Scientist: The target is thymidylate synthase from Amylibacter, possibly just one domain: MTIENKRFFRNQDILATTMDGEVVMMSVDDGTYFSLSSGVGALVWELLETPKSIGELVAAIQQDFEVTTKECESDVRDLLKSLQKQKLVEQEA

The starting antibody Fv, numbered sequentially along its heavy (HC) and light (LC) chains, is: VH: QVQLKESGPGLVAPSQSLSITCTVSGFSLTSHSVNWIRQPPGKGLEWLGMIYSKGDTFYNSALKSRLSITKDNSKSQVFLKMNSLQTDDTARYYCARTAYSRLFGRAIEYWGQGTLVTVSA VL: DIQMTQTTSSLSASLGDRVTISCRASHDVAKDLNWYQQKPDGTLKLLIYYAKYLQSGVPSRFSGSGSGTDYSLTISNLEQEDVATYFCQQSLIYPLTFGGGTKLEIK

In silico complex, binder last:
């Protein structure tokens, strides 16, 4: 319950563009390039233009994709954790 | 129905340029990206780069100064050019299409059979 | 660059066996990890994408698992046609990188 109140947002130092539905991102710190898939990954990135909770992300994904809440939440959590480690995404304090 | 086929020179002398053509069928180059991957004999796979449907390219930074990937959409052909070949550029070269419509993740779904290029004096 | 490590380069097993092939990434790859089969003639085929999803047309005896930096491919009920080299590959960070491969043989 309380975990879904924590919101994530894009690191504003990341340059990003979309090619063939794929989001290609560059970290300005070291010039590393990241790729998010054309499906849910790209949608998550788009949604994080403004802060979103995991619950909000899952709800938005389920509007466009047939996926269970449990599966989607698990994969979204893993994705956000990895993006946060790479400093592409941040979490509100 | 989706097919990719590489056609290359077979044997190339050191310091010369490599040109390989990937001919595709069963899909349009205006809707899919294509990757180039190579495998030296007895070794692993190395991603060289890709060309997106709209023509933008992305290269492996280790090889970027020597690589050029272009395409002709009307001929359904993707071209790999590599300059300044050395003997360690001997490899089987593959072209392969990126999978789309994945819920999560991204993969290289359809591979050509590969063409062997030997760099030797 | 993300280093993908398959510590077992060669593996021998009997028909009907259950085999597990491991892959470790130098960085968290967010399950953006694929498995490929390369037959002895050099032809490559996608088996598993996003760590766990079976590609269409691939037998259900293949499965994938893992998260973070540690991933595995499992082949149950090993068959002769499974003689091949298996590669993991990450798609999160450019350049796309592959593991060194695990060659599977039937004894």
């Amino acid at each position: 319950m309380t975990i879904e109140n924590k919101r994530f947002f894009r690191n504003q130092d990341i340059l990003a563009t979309t090619m063939d539905g794929e989001v290609v991102m560059m970290s300005v710190d070291d010039g590393t390039y990241f790729s998010l898939s054309s499906g849910v990954g790209a949608l998550v990135w788009e949604l994080l233009e403004t802060p979103k909770s995991i619950g909000e992300l899952v709800a938005a994904i389920q509007q466009d994709f047939e996926v269970t809440t449990k599966e989607c939440e698990s994969d979204v959590r893993d994705l956000l954790k990895s993006l946060q480690k790479q400093k592409l995404v941040e979490q509100e304090a | 129905q989706v097919q990719l086929k590489e056609s290359g020179p077979g044997l190339v002398a050191p310091s010369q340029s490599l040109s390989i053509t990937c001919t595709v069928s069963g899909f349009s180059l205006t809707s899919h990206s294509v990757n180039w991957i190579r495998q030296p004999p007895g070794k692993g796979l190395e991603w060289l780069g890709m060309i997106y449907s709209k023509g933008d390219t992305f290269y492996n930074s280790a090889l970027k100064s020597r690589l050029s990937i272009t395409k002709d959409n009307s001929k359904s052909q993707v071209f790999l050019k590599m300059n300044s070949l050395q003997t360690d550029d001997t490899a089987r070269y593959y072209c392969a299409r990126t999978a789309y419509s994945r819920l999560f993740g991204r993969a290289i779904e359809y591979w050509g059979q590969g063409t062997l290029v030997t760099v030797s004096a | 660059d993300i280093q993908m490590t398959q510590t077992t380069s060669s593996l021998s097993a009997s028909l009907g066996d259950r085999v597990t092939i491991s892959c470790r990434a130098s960085h968290d790859v967010a399950k953006d990890l694929n498995w490929y089969q390369q037959k002895p003639d050099g032809t490559l085929k996608l088996l598993i994408y996003y760590a766990k999803y079976l590609q269409s047309g691939v037998p259900s005896r293949f499965s994938g698992s893992g998260s973070g930096t540690d991933y595995s491919l499992t082949i149950s009920n090993l068959e002769q046609e499974d003689v091949a080299t298996y590669f993991c590959q990450q798609s999160l960070i450019y350049p796309l990188t592959f593991g060194g491969g695990t060659k599977l043989e039937i004894k």

Colleague: Every structure and binding effect here is computed, not measured.

Scientist: What happens with HC tyrosine 52 to asparagine, HC leucine 103 to phenylalanine and LC lysine 52 to asparagine?

Colleague: HC Tyr52 lies against target Met19, Asp20 and Glu22, HC Leu103 against Val40, Phe65 and Val67, and LC Lys52 pairs with Asp75. The modelled interface deteriorates sharply. No reliable pose emerges, so the blame cannot be divided.

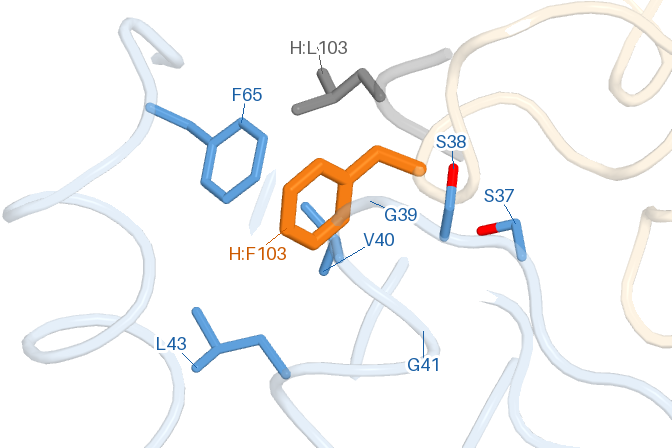
HC leucine 103 to phenylalanine, overlaid on the earlier pose near Val40 and Phe65, with old side chain gray, new orange and target blue. Each close-up shows one of several predicted models, with close polar atoms joined by dashes; the text counts only contacts that most of the models share.

Scientist: How about HC arginine 102 to lysine, HC arginine 106 to tyrosine and LC serine 91 to aspartate?

Colleague: HC Arg106 salt-bridges target Glu22 and hydrogen-bonds Ser35; the others graze Gly39 and Ser35, respectively. Here the modelled interface deteriorates. LC Asp91 bonds to target Ser37, but HC Tyr106 loses both arginine partners, and the missing charge pair probably matters.

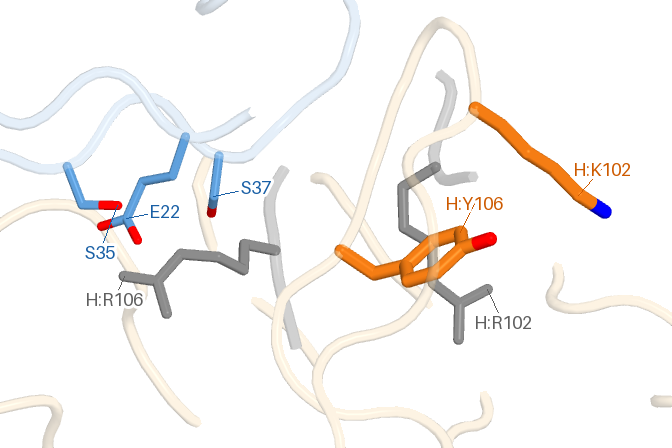
HC arginine 106 to tyrosine and arginine 102 to lysine, with target Glu22, Ser35 and Ser37.

Scientist: And HC serine 53 to phenylalanine with HC phenylalanine 104 to histidine?

Colleague: The serine hydrogen-bonds target Asp20 through side chain and backbone, while the phenylalanine rests on Val40 and Asp75. The modelled interface deteriorates badly, leaving no dependable pose. Losing a small hydrogen-bonding group or a nonpolar ring could each contribute.

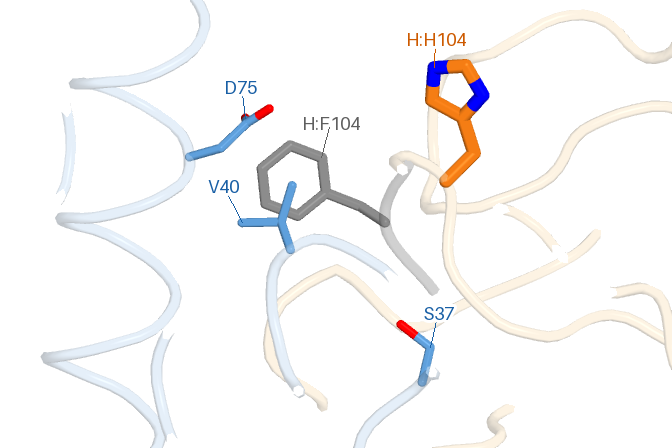
HC phenylalanine 104 to histidine, with target Ser37, Val40 and Asp75.

Scientist: Suppose HC leucine 103 to phenylalanine comes with HC serine 33 to histidine and LC aspartate 32 to glutamine?

Colleague: The leucine covers target Val40, Phe65 and Val67; the others just brush Asp20 and Ser35, respectively. This candidate's modelled interface deteriorates. Both light touches become firmer, but HC Phe103 retains only Val40, and HC Tyr52 and Tyr100 stop packing on Asp20. Leucine may fit that hydrophobic patch better.

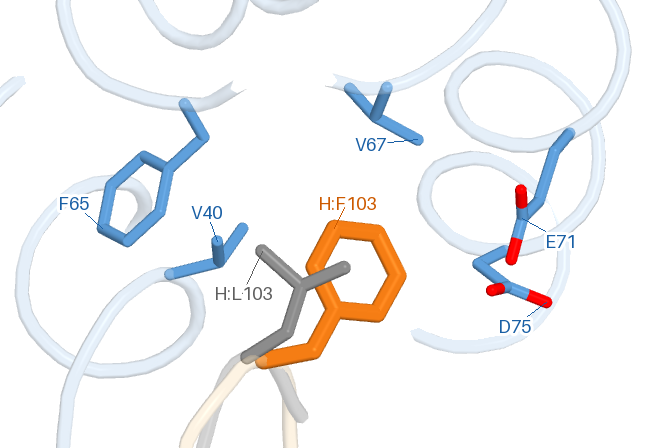
HC leucine 103 to phenylalanine, with target Val40, Phe65 and Val67.

Scientist: What of HC tyrosine 52 to tryptophan and HC arginine 106 to lysine?

Colleague: Both engage target Glu22, the tyrosine also touching Met19 and Asp20, the arginine Ser35. The modelled interface improves greatly, and both replacements enter the baseline. HC Trp52 keeps the tyrosine's contacts, while HC Lys106 only packs against Glu22 in this model. A broader ring that still donates a hydrogen bond may help, though neither replacement is isolated.

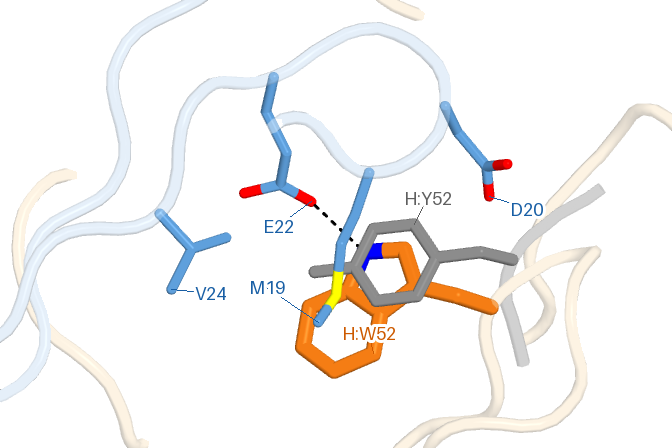
HC tyrosine 52 to tryptophan, with target Met19, Asp20, Glu22 and Val24.

Scientist: From there, what about HC aspartate 56 to phenylalanine and LC lysine 31 to arginine?

Colleague: The aspartate touches target Met19; the lysine bonds to Ser74 and salt-bridges Asp75 and Asp78. The modelled interface is essentially unchanged, so the baseline stays. The Met19 contact and both bridges survive, suggesting either positive residue suits that acidic pair.

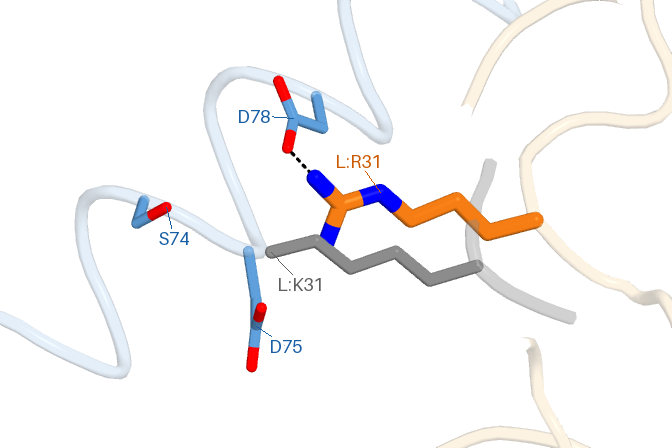
LC lysine 31 to arginine, with target Ser74, Asp75 and Asp78.

Scientist: Take LC aspartate 32 to tyrosine, LC tyrosine 53 to arginine and LC leucine 92 to phenylalanine.

Colleague: The first two skim target Ser35 and Asp75, respectively, and the leucine shares a backbone hydrogen bond with Ser35. The modelled interface improves, and all three join the baseline. LC Tyr32 packs against target Leu36, LC Arg53 bridges Glu71 and Asp75, and LC Phe92 adds Phe34, Leu83 and Gln86. Rings apparently fill unused, largely nonpolar surface while arginine complements the acidic helix.

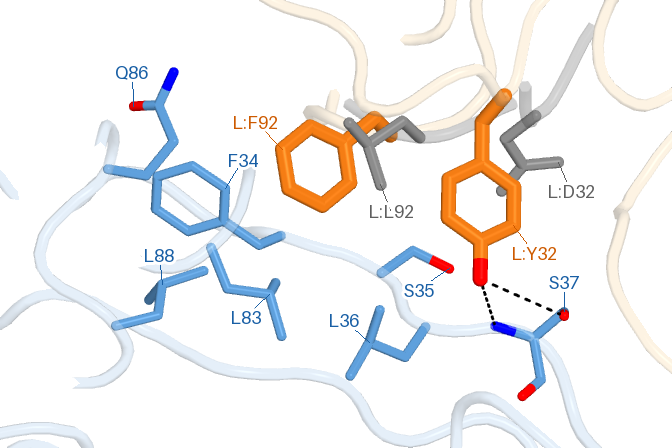
LC leucine 92 to phenylalanine and aspartate 32 to tyrosine, with target Phe34, Leu36, Leu83 and Gln86.

Scientist: What follows from HC arginine 102 to histidine and LC tyrosine 50 to phenylalanine?

Colleague: The arginine leans on target Phe65; the tyrosine has no consistent partner. The modelled interface holds about level, and neither is kept. HC His102 leaves Phe65 while LC Phe50 gains Asp75, so the changes may cancel or simply matter little.

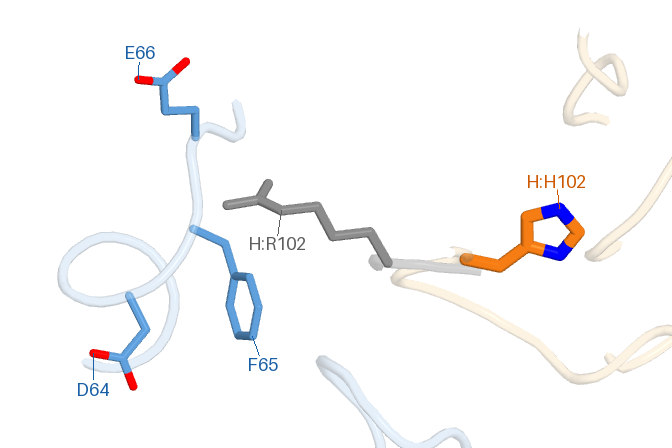
HC arginine 102 to histidine, with target Asp64, Phe65 and Glu66.

Scientist: And HC phenylalanine 104 to arginine, LC lysine 31 to glutamine and LC tyrosine 32 to asparagine?

Colleague: In order, they cover target Val40, Gly41 and Asp75, bridge Asp75 and Asp78, and contact Leu36. The modelled interface deteriorates steeply. The new residues make faint contacts at most, and HC Leu103 loses Val40. Removing two rings and a complementary charge together probably explains it.

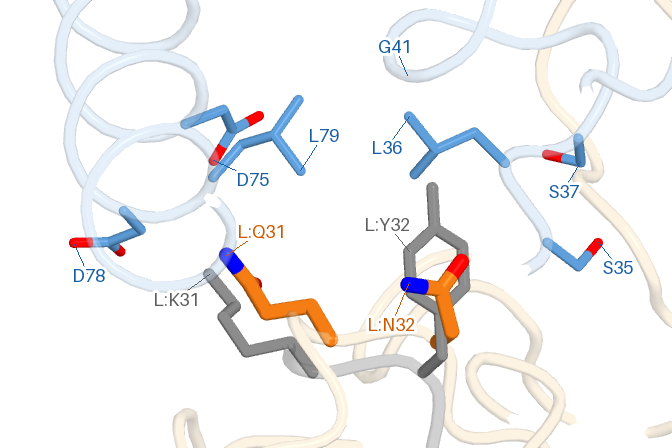
LC tyrosine 32 to asparagine and lysine 31 to glutamine, with target Leu36, Asp75 and Asp78.

Scientist: How do HC serine 101 to asparagine, HC phenylalanine 104 to valine and LC tyrosine 32 to arginine fare?

Colleague: The serine grazes target Ser38, and the rings sit on Val40, Gly41, Asp75 and Leu36. With these, the modelled interface deteriorates. All three newcomers touch only lightly, and HC Leu103 again stops packing on Val40. Valine seems too short, and arginine a poor substitute for the ring.

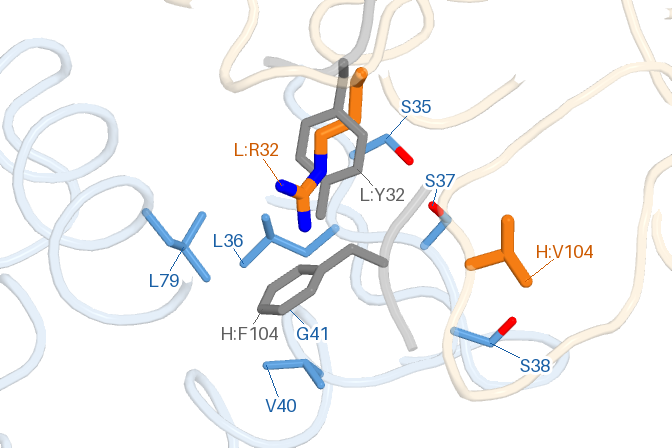
LC tyrosine 32 to arginine and HC phenylalanine 104 to valine, with target Leu36, Val40 and Gly41.

Scientist: Consider HC aspartate 56 to leucine, HC lysine 106 to leucine and LC aspartate 28 to histidine.

Colleague: HC Asp56 touches target Met19, HC Lys106 now bonds to Glu22 and Ser35, and LC Asp28 to Ser82 and Lys85. The modelled interface deteriorates severely. Met19 stays covered, but HC Leu106 merely rests on Ser37, LC His28 has no stable partner, and the pose shifts. The two lost salt bridges likely help hold the orientation.

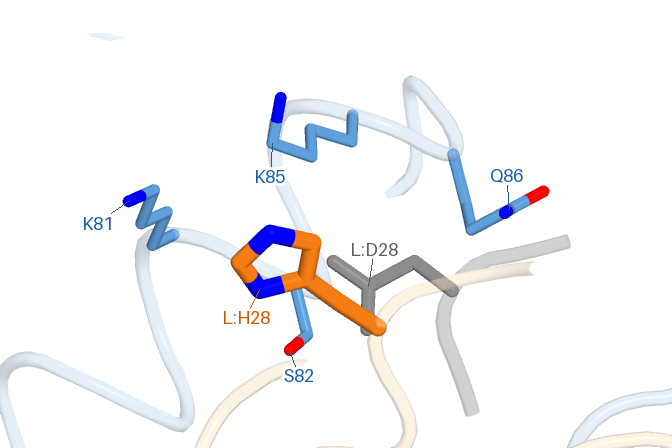
LC aspartate 28 to histidine, with target Ser82 and Lys85.

Scientist: What about HC serine 33 to proline, HC phenylalanine 58 to aspartate and HC serine 101 to threonine?

Colleague: The serines brush target Asp20 and Ser38, and the phenylalanine lies against Tyr33. A large deterioration of the modelled interface follows. HC Pro33 packs on Asp20 and HC Asp58 bonds to Tyr33, though HC Trp52 loses its Glu22 hydrogen bond. These contacts do not readily explain so big a drop.

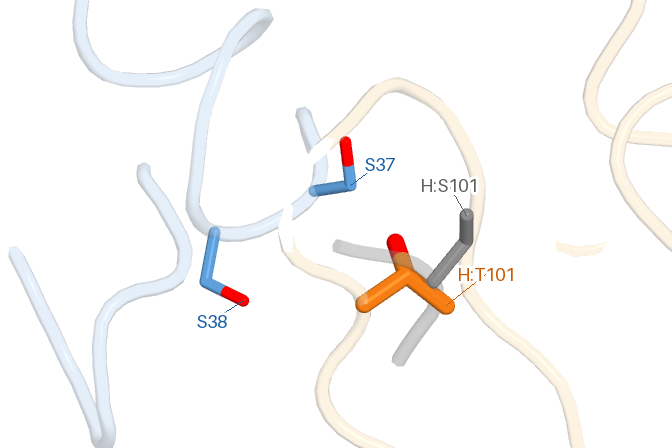
HC serine 101 to threonine, with target Ser37 and Ser38.

Scientist: And LC serine 91 to glycine with LC tyrosine 94 to proline?

Colleague: The serine skims target Ser35; the tyrosine bonds to Glu22, packs against Tyr33 and Ser35, and pairs backbones with Tyr33. The modelled interface deteriorates drastically, with no trustworthy pose. Proline lacks both the aromatic side chain and a backbone NH, making it the likelier cause.

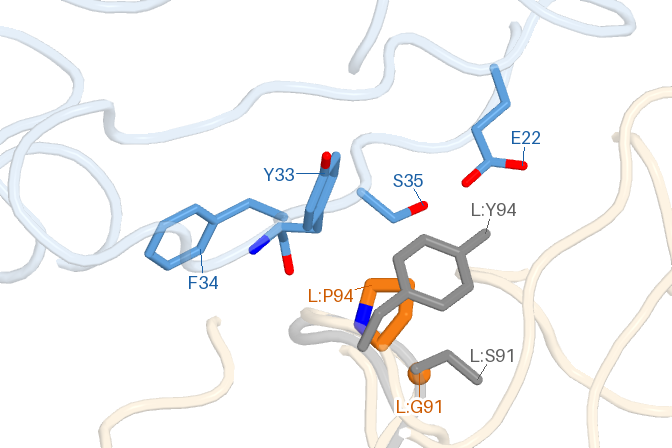
LC tyrosine 94 to proline and serine 91 to glycine, overlaid on the earlier pose near target Glu22, Tyr33 and Ser35.

Scientist: What does HC serine 33 to asparagine do alongside HC serine 53 to tyrosine?

Colleague: Both sit by target Asp20, the first grazing it, the second hydrogen-bonding. The modelled interface deteriorates heavily, and the pose is uncertain. As with phenylalanine earlier, a ring at HC 53 may crowd this loop.

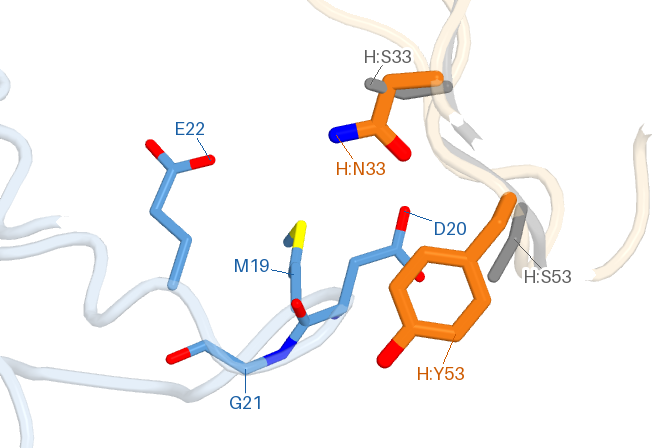
HC serine 53 to tyrosine and serine 33 to asparagine, overlaid on the earlier pose near target Met19 and Asp20.

Scientist: How about HC tryptophan 52 to leucine, LC arginine 53 to asparagine and LC phenylalanine 92 to tyrosine?

Colleague: In order, they engage target Met19, Asp20 and Glu22; Glu71 and Asp75; and Phe34, Ser35, Leu83 and Gln86. Much is lost as the modelled interface deteriorates, and no convincing pose remains. Like the first candidate, this removes the HC 52 ring and a positive charge facing Asp75; either could be responsible.

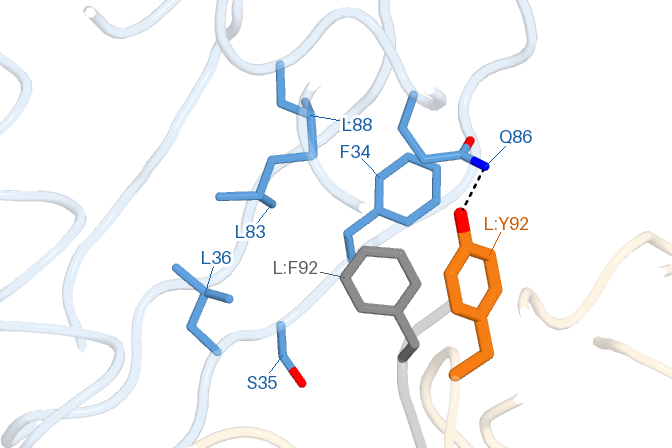
LC phenylalanine 92 to tyrosine, with target Phe34, Leu83 and Gln86.

Scientist: And HC phenylalanine 58 to methionine with HC isoleucine 108 to phenylalanine?

Colleague: The phenylalanine contacts target Tyr33; the isoleucine has no lasting target contact. The modelled interface improves, and both enter the baseline. HC Met58 keeps Tyr33, HC Phe108 stays off the target, and HC Tyr100 regains Asp20. The contacts explain little, though indirect support of that loop is possible.

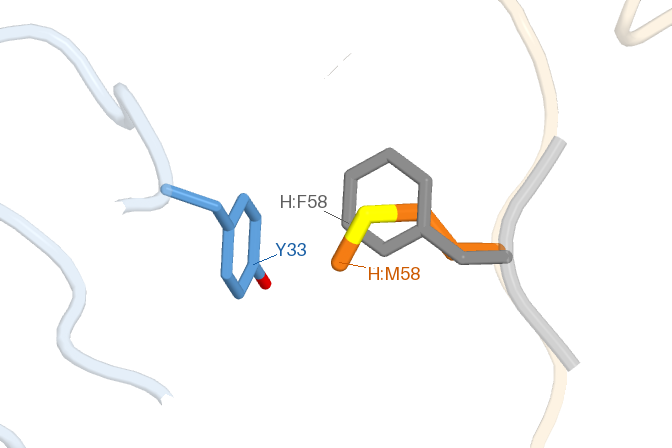
HC phenylalanine 58 to methionine, with target Tyr33.

Scientist: Which design is best overall?

Colleague: That one, with a confidently modelled interface greatly improved over the start. It carries HC Trp52, Met58, Lys106 and Phe108, and LC Tyr32, Arg53 and Phe92: VH: QVQLKESGPGLVAPSQSLSITCTVSGFSLTSHSVNWIRQPPGKGLEWLGMIWSKGDTMYNSALKSRLSITKDNSKSQVFLKMNSLQTDDTARYYCARTAYSRLFGKAFEYWGQGTLVTVSA VL: DIQMTQTTSSLSASLGDRVTISCRASHDVAKYLNWYQQKPDGTLKLLIYYAKRLQSGVPSRFSGSGSGTDYSLTISNLEQEDVATYFCQQSFIYPLTFGGGTKLEIK

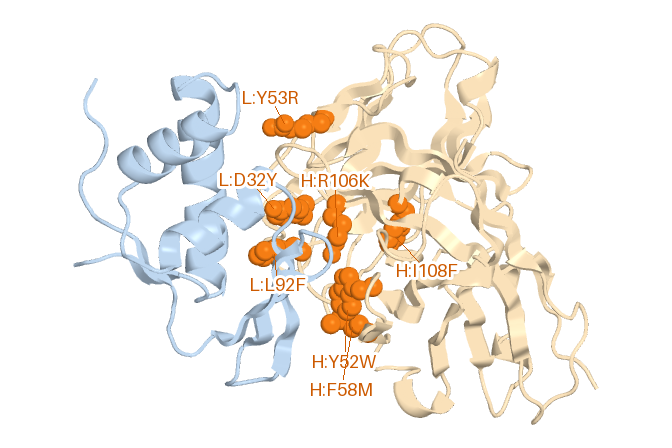
The final complex, target pale blue and binder pale orange, with changed side chains as orange spheres.

Scientist: So what does this target want?

Colleague: Replacements always come in groups, so individual roles are inferred. Around target Met19, Asp20 and Glu22, the predictions favor a hydrogen-bonding aromatic at HC 52, small serine at HC 53 and a positive charge at HC 106. They favor HC Leu103 and Phe104 over target Val40, and a nonpolar HC 58 against Tyr33. Aromatics at LC 32, 92 and 94 suit the target strand from Tyr33 to Leu36, the latter two also bonding to its backbone. On the target's helix, positive LC 31 and 53 complement Asp75 and its acidic neighbors, while LC Asp28 meets Lys85.

The predictions disfavor removing those charges or rings, bulk at HC 53 and proline at LC 94. An added contact is no guarantee, since several candidates gain one and still deteriorate.